Side-chain recognition between a minibinder and SsrA-binding protein

The target was SsrA-binding protein from an unclassified member of Candidatus Omnitrophota, with this sequence: METKTLATNKRAGLRYEFLDKFEAGIELRGSEVKSLRQSKVDLSDSFVRIDNGEAFIHNLHISPYKQASYENVSPLRIRKILLHKQEIIKLFAKMKQKSLTIIPLSLYFNQTGRVKLNLALAKGRRLYDQREKIKKKEFLARMQKIGVNKRM

The starting design was a helical minibinder of 65 residues: DDESREQMMAAFRKMKKFIPDGLGALAAMLYWEFLDKNPEARKNPQDPKNLEAALKYVLEQLAKQ

Folding the sequences together gives this model.
Amino acid sequence: METKTLATNKRAGLRYEFLDKFEAGIELRGSEVKSLRQSKVDLSDSFVRIDNGEAFIHNLHISPYKQASYENVSPLRIRKILLHKQEIIKLFAKMKQKSLTIIPLSLYFNQTGRVKLNLALAKGRRLYDQREKIKKKEFLARMQKIGVNKRM
Amino acid sequence: DDESREQMMAAFRKMKKFIPDGLGALAAMLYWEFLDKNPEARKNPQDPKNLEAALKYVLEQLAKQ
């Protein structure tokens, strides 16, 4: 059975240096799996955190499944990442040592029909060119005006 | 809870206009980091004062590269 890609983070390679890539499971509810079969998912702003020895994906948007409207599942609920505890410990140590982040590269159904994430341990690339620096200065100047004039 | 996350995501979407394309995941992670450090902002994330502080933090962290 071939794999089926549901979503990709197309621009990640432009902004991140990938130090490691790995597959992980994700804890989902039945209605979420049904929505994924319709490819109703966005991982553009998703990131993974490790809290209390467990890994969680944040900002993963899975649209509600209309035929299950009696079950209100938040599209942006925090979802547990299924990794072995020793893998999570190793990732956490690397993240602290090198100031790295974990981002999703893709979400897919694997050969056995299970939902999987391809994750990357990543470092942000040097982020500024001249135009971005100018946009930052303009924004900060505008925000200073807003802060001074909040009572207007 | 789910209502609080909706409020935080709504605030992030307002800031996203000022974030370079492709850096959404890092910016979101930095925003959540800001909220962890600032419990008052977490309670009212769309308040203009909290939004300004959050965006300043995110942009400053992105600039440190």

The site centered on target strands bearing Y16, F47, R49, T101 and I103, bordered by R11, R15, D45, N59 and L76. Binder helix 2 lay against the strands, helix 1 met target D45, N59 and L76, and the loop between them reached target R11 and R15. Helix 4 lay along the target's C-terminal region. All structures and effects on binding described here came from computer modelling, and none was measured. Each variant was built on the current lead, initially the starting design, and compared with it.

The first variant, P48Q, replaced a helix 4 proline that grazed target K150. It was predicted to be harmful, and no reliable binding arrangement emerged. So faint a contact hardly explained the result, though the rigid proline may have helped to shape the binder itself.

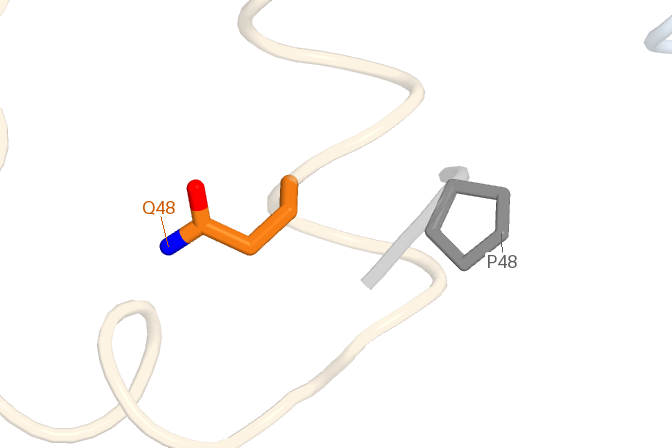
P48Q is laid onto the earlier design's pose, with the old side chain gray and the new one orange; target residues, blue in close-ups, are here too distant to be drawn. These views use one predicted model apiece and draw its polar contacts as dashes; only those that persist from model to model count as bonds in the text.

Q65L altered the binder's terminal residue, whose backbone formed a hydrogen bond to target R126. The calculation found it harmless but no improvement, and it was not kept. The binder shifted, leaving the leucine in light contact with target R125, R126, L127 and K136. New packing, including binder R13 against target L76, may have offset losses such as the salt bridge from binder D21 to target R11.

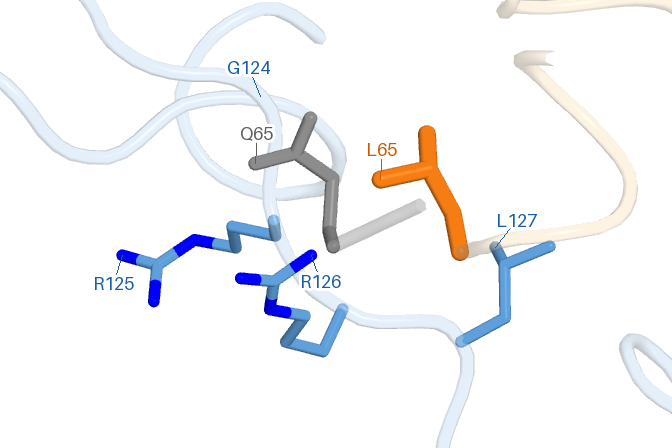
Q65L is shown with target G124, R125, R126 and L127.

In helix 2, W32Y exchanged the aromatic residue resting on target F47 for a smaller one. The predicted effect was neutral, so tryptophan stayed. Tyrosine retained the contact, reached target H58 and hydrogen-bonded to target N59, while contacts with target R126 and L127 were lost elsewhere. Either ring seemed able to cover this surface.

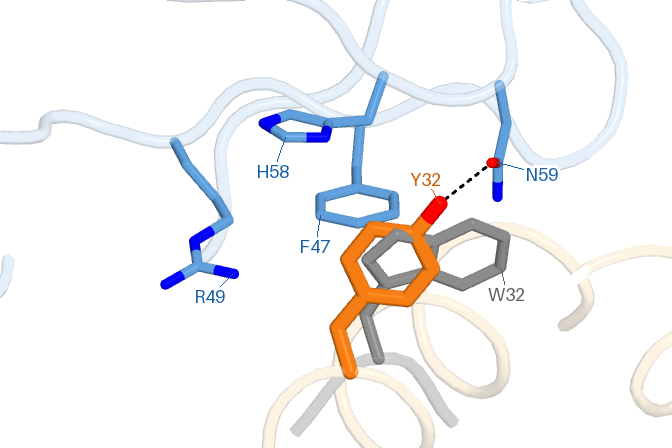
W32Y is shown with target F47, R49, H58 and N59.

The next variant combined G22Y, at a loop glycine lying lightly against target R11, R15 and Y16, with L62M, at a leucine that brushed target L127. The pair was disfavored, and the binder could not be placed with confidence. Glycine permits turns that other residues resist, which may have mattered here, but neither mutation was tested alone.

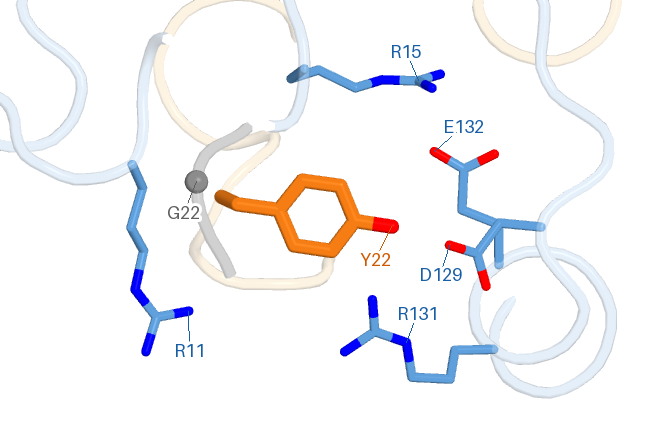
G22Y is shown with target R11, R15, D129, R131 and E132.

F12H changed a helix 1 phenylalanine that lay against target D45. The calculation disfavored it and gave no dependable pose. A smaller, more polar ring may have filled the space less well, even with an acidic partner nearby.

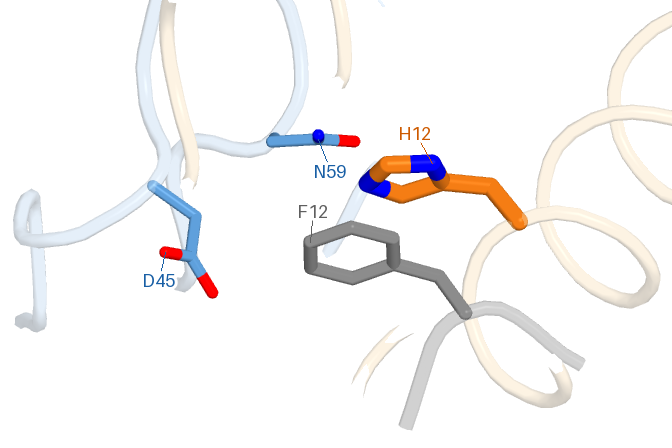
F12H is shown with target D45 and N59.

E60A removed a helix 4 carboxylate that only just reached target K136. It was predicted to be harmless, with no gain to carry forward. The alanine made no persistent target contact, and binder Q65 traded its hydrogen bond with target R126 for one to the backbone of target G124. The glutamate had apparently contributed little.

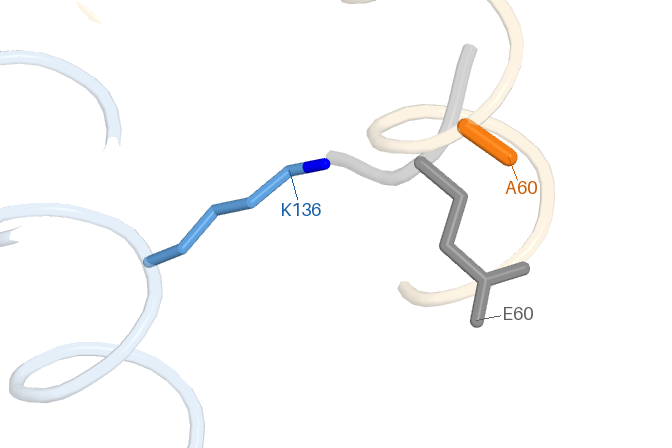
E60A is shown with target K136.

A28F enlarged the helix 2 alanine that sat against target F47. This mutation was predicted to be harmful, and the binding geometry became uncertain. Aromatic rings often pack well together, but the gap here probably suited a methyl group better.

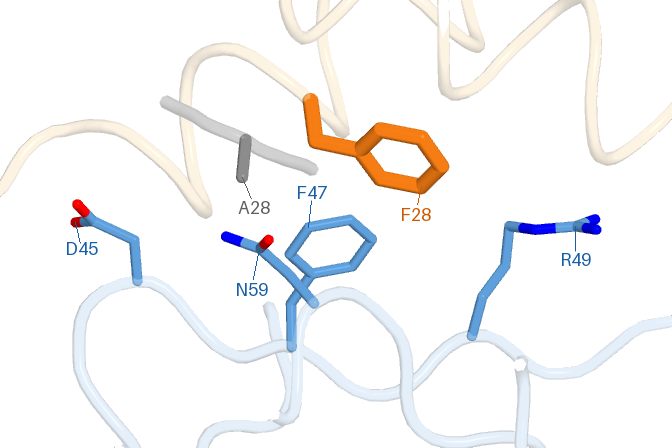
A28F is shown with target D45, F47, R49 and N59.

P48R put a positive charge in place of the proline near target K150. It was disfavored, with no trustworthy placement of the binder. Since neutral glutamine had also fared poorly, loss of the proline seemed a likelier cause than charge repulsion.

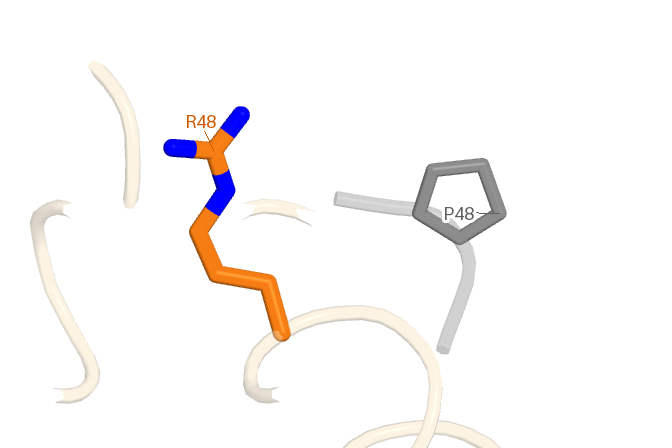
P48R is laid onto the earlier design's pose, with no target residue near enough to be drawn.

R13N and K16Y were made together in helix 1, where the arginine skimmed target L76 and the lysine packed against target D45 in a salt bridge. The prediction was a harmful effect, and the new contacts could not be established. Tyrosine cannot preserve that ion pair, a plausible cost, although R13N may have shared the responsibility.

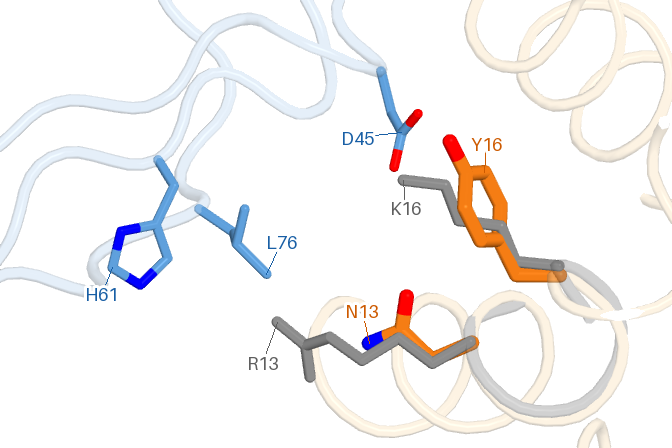
K16Y and R13N are laid onto the earlier design's pose beside target D45, H61 and L76.

M9F replaced a helix 1 methionine that rested on target N59 and L76. The calculation strongly favored it, and the variant became the current lead. Phenylalanine kept the same partners, while the backbone hydrogen bond from binder Q65 to target R126 disappeared. The contacts alone did not explain so large a gain, but a broad, rigid ring may have covered the leucine and the flat asparagine amide better than a flexible chain.

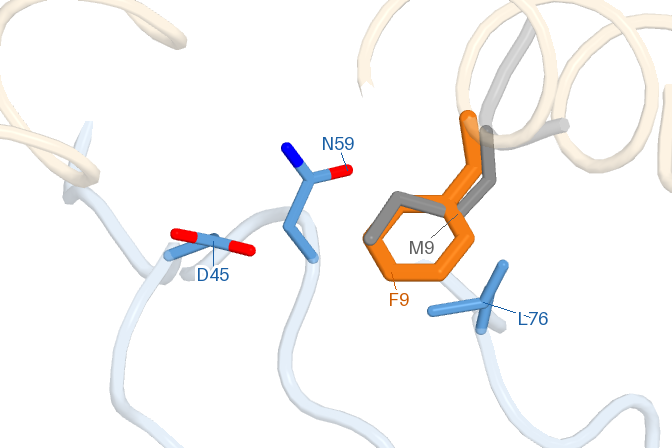
M9F is shown with target D45, N59 and L76.

L23M and A25P were then introduced together. The loop leucine had touched target R15 and Y16, and the alanine, near the start of helix 2, had touched target I103. The pair was predicted to be helpful, and both joined M9F in the current lead. Methionine kept only the R15 contact, proline spread across target S44, D45 and I103, and binder L26 gained packing against target T101. Proline is well tolerated in the first turn of a helix and may have stiffened it while filling space, but its share of the benefit was not isolated.

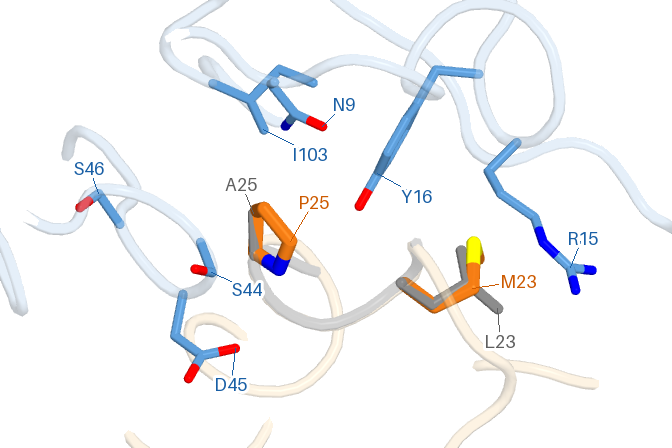
A25P and L23M are shown with target N9, R15, Y16, S44, D45, S46 and I103.

M29H changed a helix 2 methionine lying across target F47 and T101. It was favored by the calculation and entered the current lead. Histidine preserved both contacts, added packing against target R49 and formed a hydrogen bond to T101. A flat ring with polar nitrogens probably suited a patch that offered both an aromatic surface and a hydroxyl group.

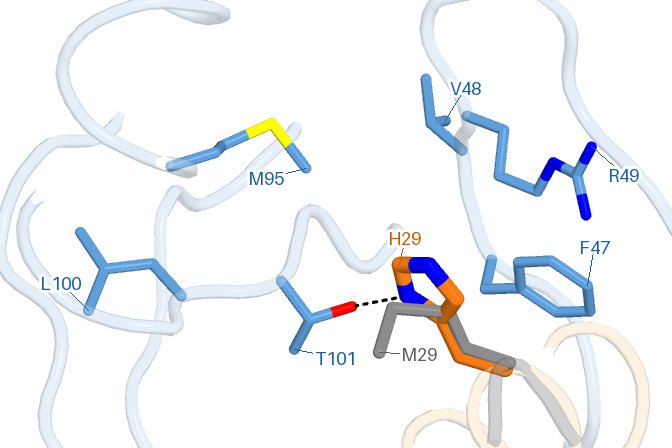
M29H is shown with target F47, V48, R49, M95, L100 and T101.

Another variant paired F9E, at the ring covering target N59 and L76, with P25N, at the proline against target S44, D45 and I103. It was predicted to be harmful. The binder shifted, glutamate retained only L76, and binder D2 left target S74. Yet the asparagine still touched I103 and made hydrogen bonds to target N9 and Y16 and to the backbone of target L43, S44 and S46. Polar groups must shed water to form such bonds, so the network may not have repaid the lost packing. The two mutations could not be judged separately.

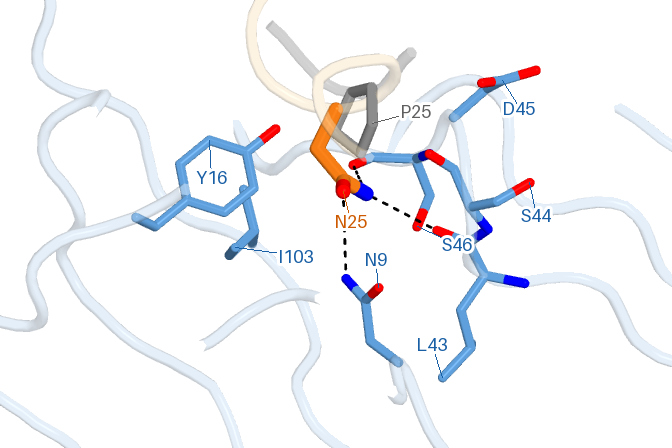
P25N is shown with target N9, Y16, L43, S44, D45, S46 and I103.

W32N shortened the tryptophan, which by then contacted target F47 and N59. The calculation neither favored nor disfavored it, and the current lead stood. Asparagine packed against target F47 and R49 and hydrogen-bonded to the arginine. Together with W32Y, this suggested a tolerant position where polar contacts could stand in for ring area.

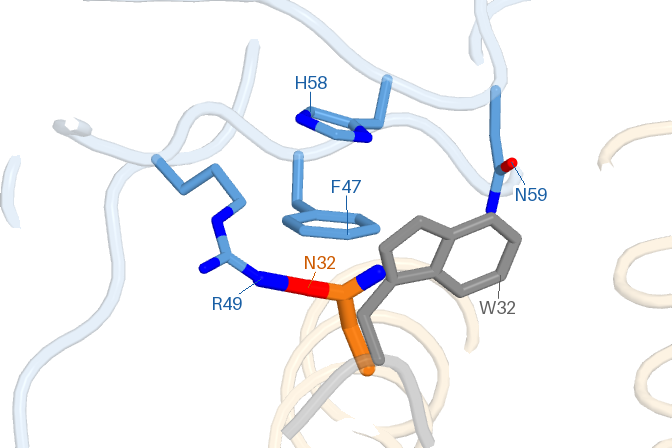
W32N is shown with target F47, R49, H58 and N59.

L26F replaced a helix 2 leucine that nestled against target Y16 and T101, with a backbone hydrogen bond to Y16. It was predicted to be very harmful. Phenylalanine nevertheless kept all these interactions, and binder M23 gained contact with Y16, so the contacts offered no explanation. The larger, flatter side chain may have fitted only with strain.

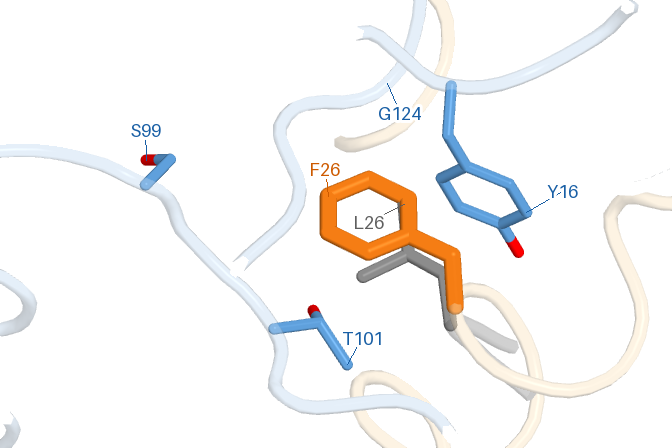
L26F is shown with target Y16, S99, T101 and G124.

A28Y, at the alanine facing target F47, was combined with L55K, at a helix 4 leucine that no longer had a lasting target contact. The calculation strongly disfavored the variant and left its pose unresolved. Crowding at position 28 would agree with the A28F result, though the lysine might also have disturbed the binder's own packing.

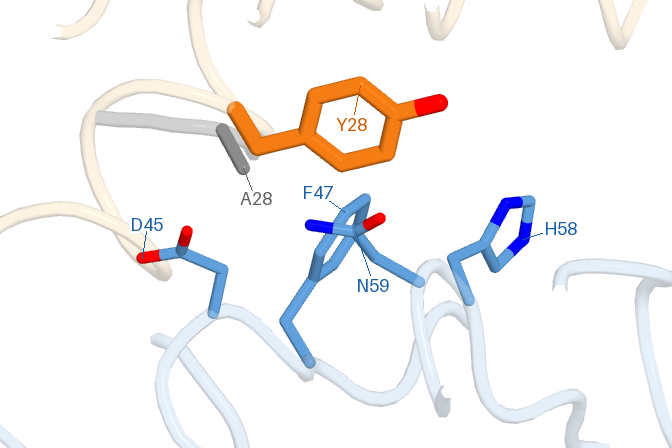
A28Y is shown with target D45, F47, H58 and N59.

P20H altered a loop proline in glancing contact with target R15. A large harmful effect was predicted, and no convincing complex formed. The proline may have served mainly to shape the loop that presented binder D21 to target R11 and R15.

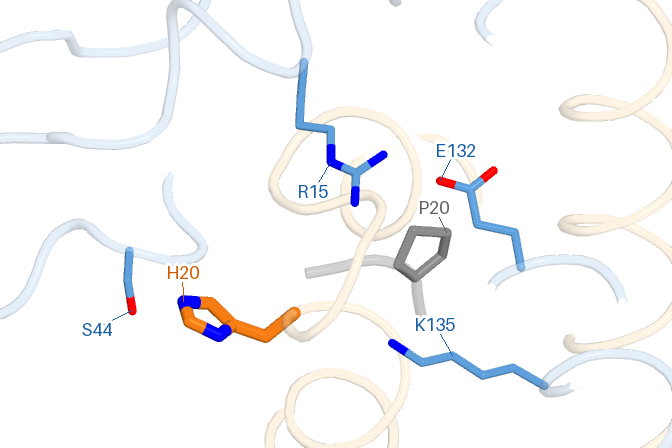
P20H is laid onto the earlier design's pose beside target R15, S44, E132 and K135.

A28Y, replacing the alanine against target F47, was also paired with K64Q, at a helix 4 lysine without a regular target partner. This combination was heavily disfavored. Tyrosine contacted target F47 and N59, and glutamine grazed target K98. The binder moved, gaining contacts with target Y16, H58 and S99, but binder D2, F9 and F12 lost their hold on target S74, N59 and D45, respectively. Although the mutations were not separated, the result suggested that bulk at position 28 displaced helix 1.

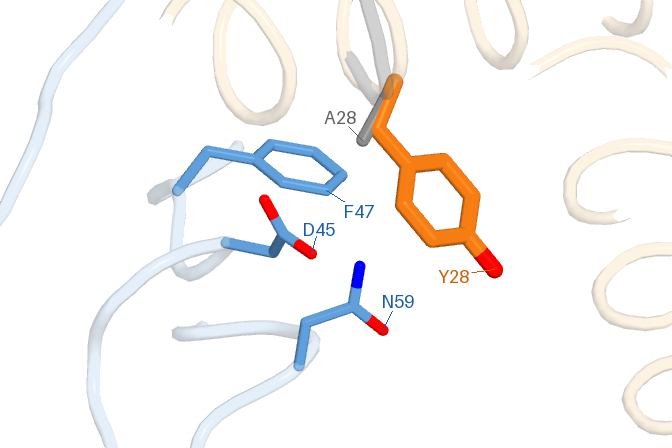
A28Y is shown with target D45, F47 and N59.

The best design overall carried M9F, L23M, A25P and M29H. It was strongly favored over the starting design, and its interface was predicted with confidence. Its sequence was: DDESREQMFAAFRKMKKFIPDGMGPLAAHLYWEFLDKNPEARKNPQDPKNLEAALKYVLEQLAKQ

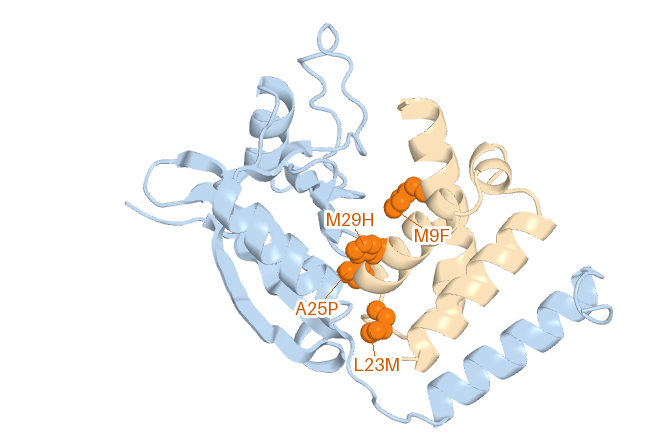
The final complex is shown with the target pale blue, the binder pale orange and the side chains that differ from the start as orange spheres.

The predictions favored an interface carried by helix 1, helix 2 and their connecting loop; the early helix 4 contacts did not persist. On helix 1 they preferred phenylalanine at binder position 9 over target N59 and L76, and supported keeping F12 and the positive K16 against target D45. In the loop they supported P20 and possibly G22, while D21 supplied a negative charge for target R11. Binder M23 and P25 were favored as a pair.

Along helix 2, the calculation preferred leucine at position 26 against target Y16 and T101, a small residue at 28 against target F47, and histidine at 29 to pack and hydrogen-bond to T101. Position 32 accepted aromatic or amide side chains, and binder D36 paired with target R49. The predictions argued against aromatic bulk at 26 or 28, against replacing binder P20 or P48, and against exchanging the packing residues at 9 and 25 together for polar ones, even when the model showed new hydrogen bonds.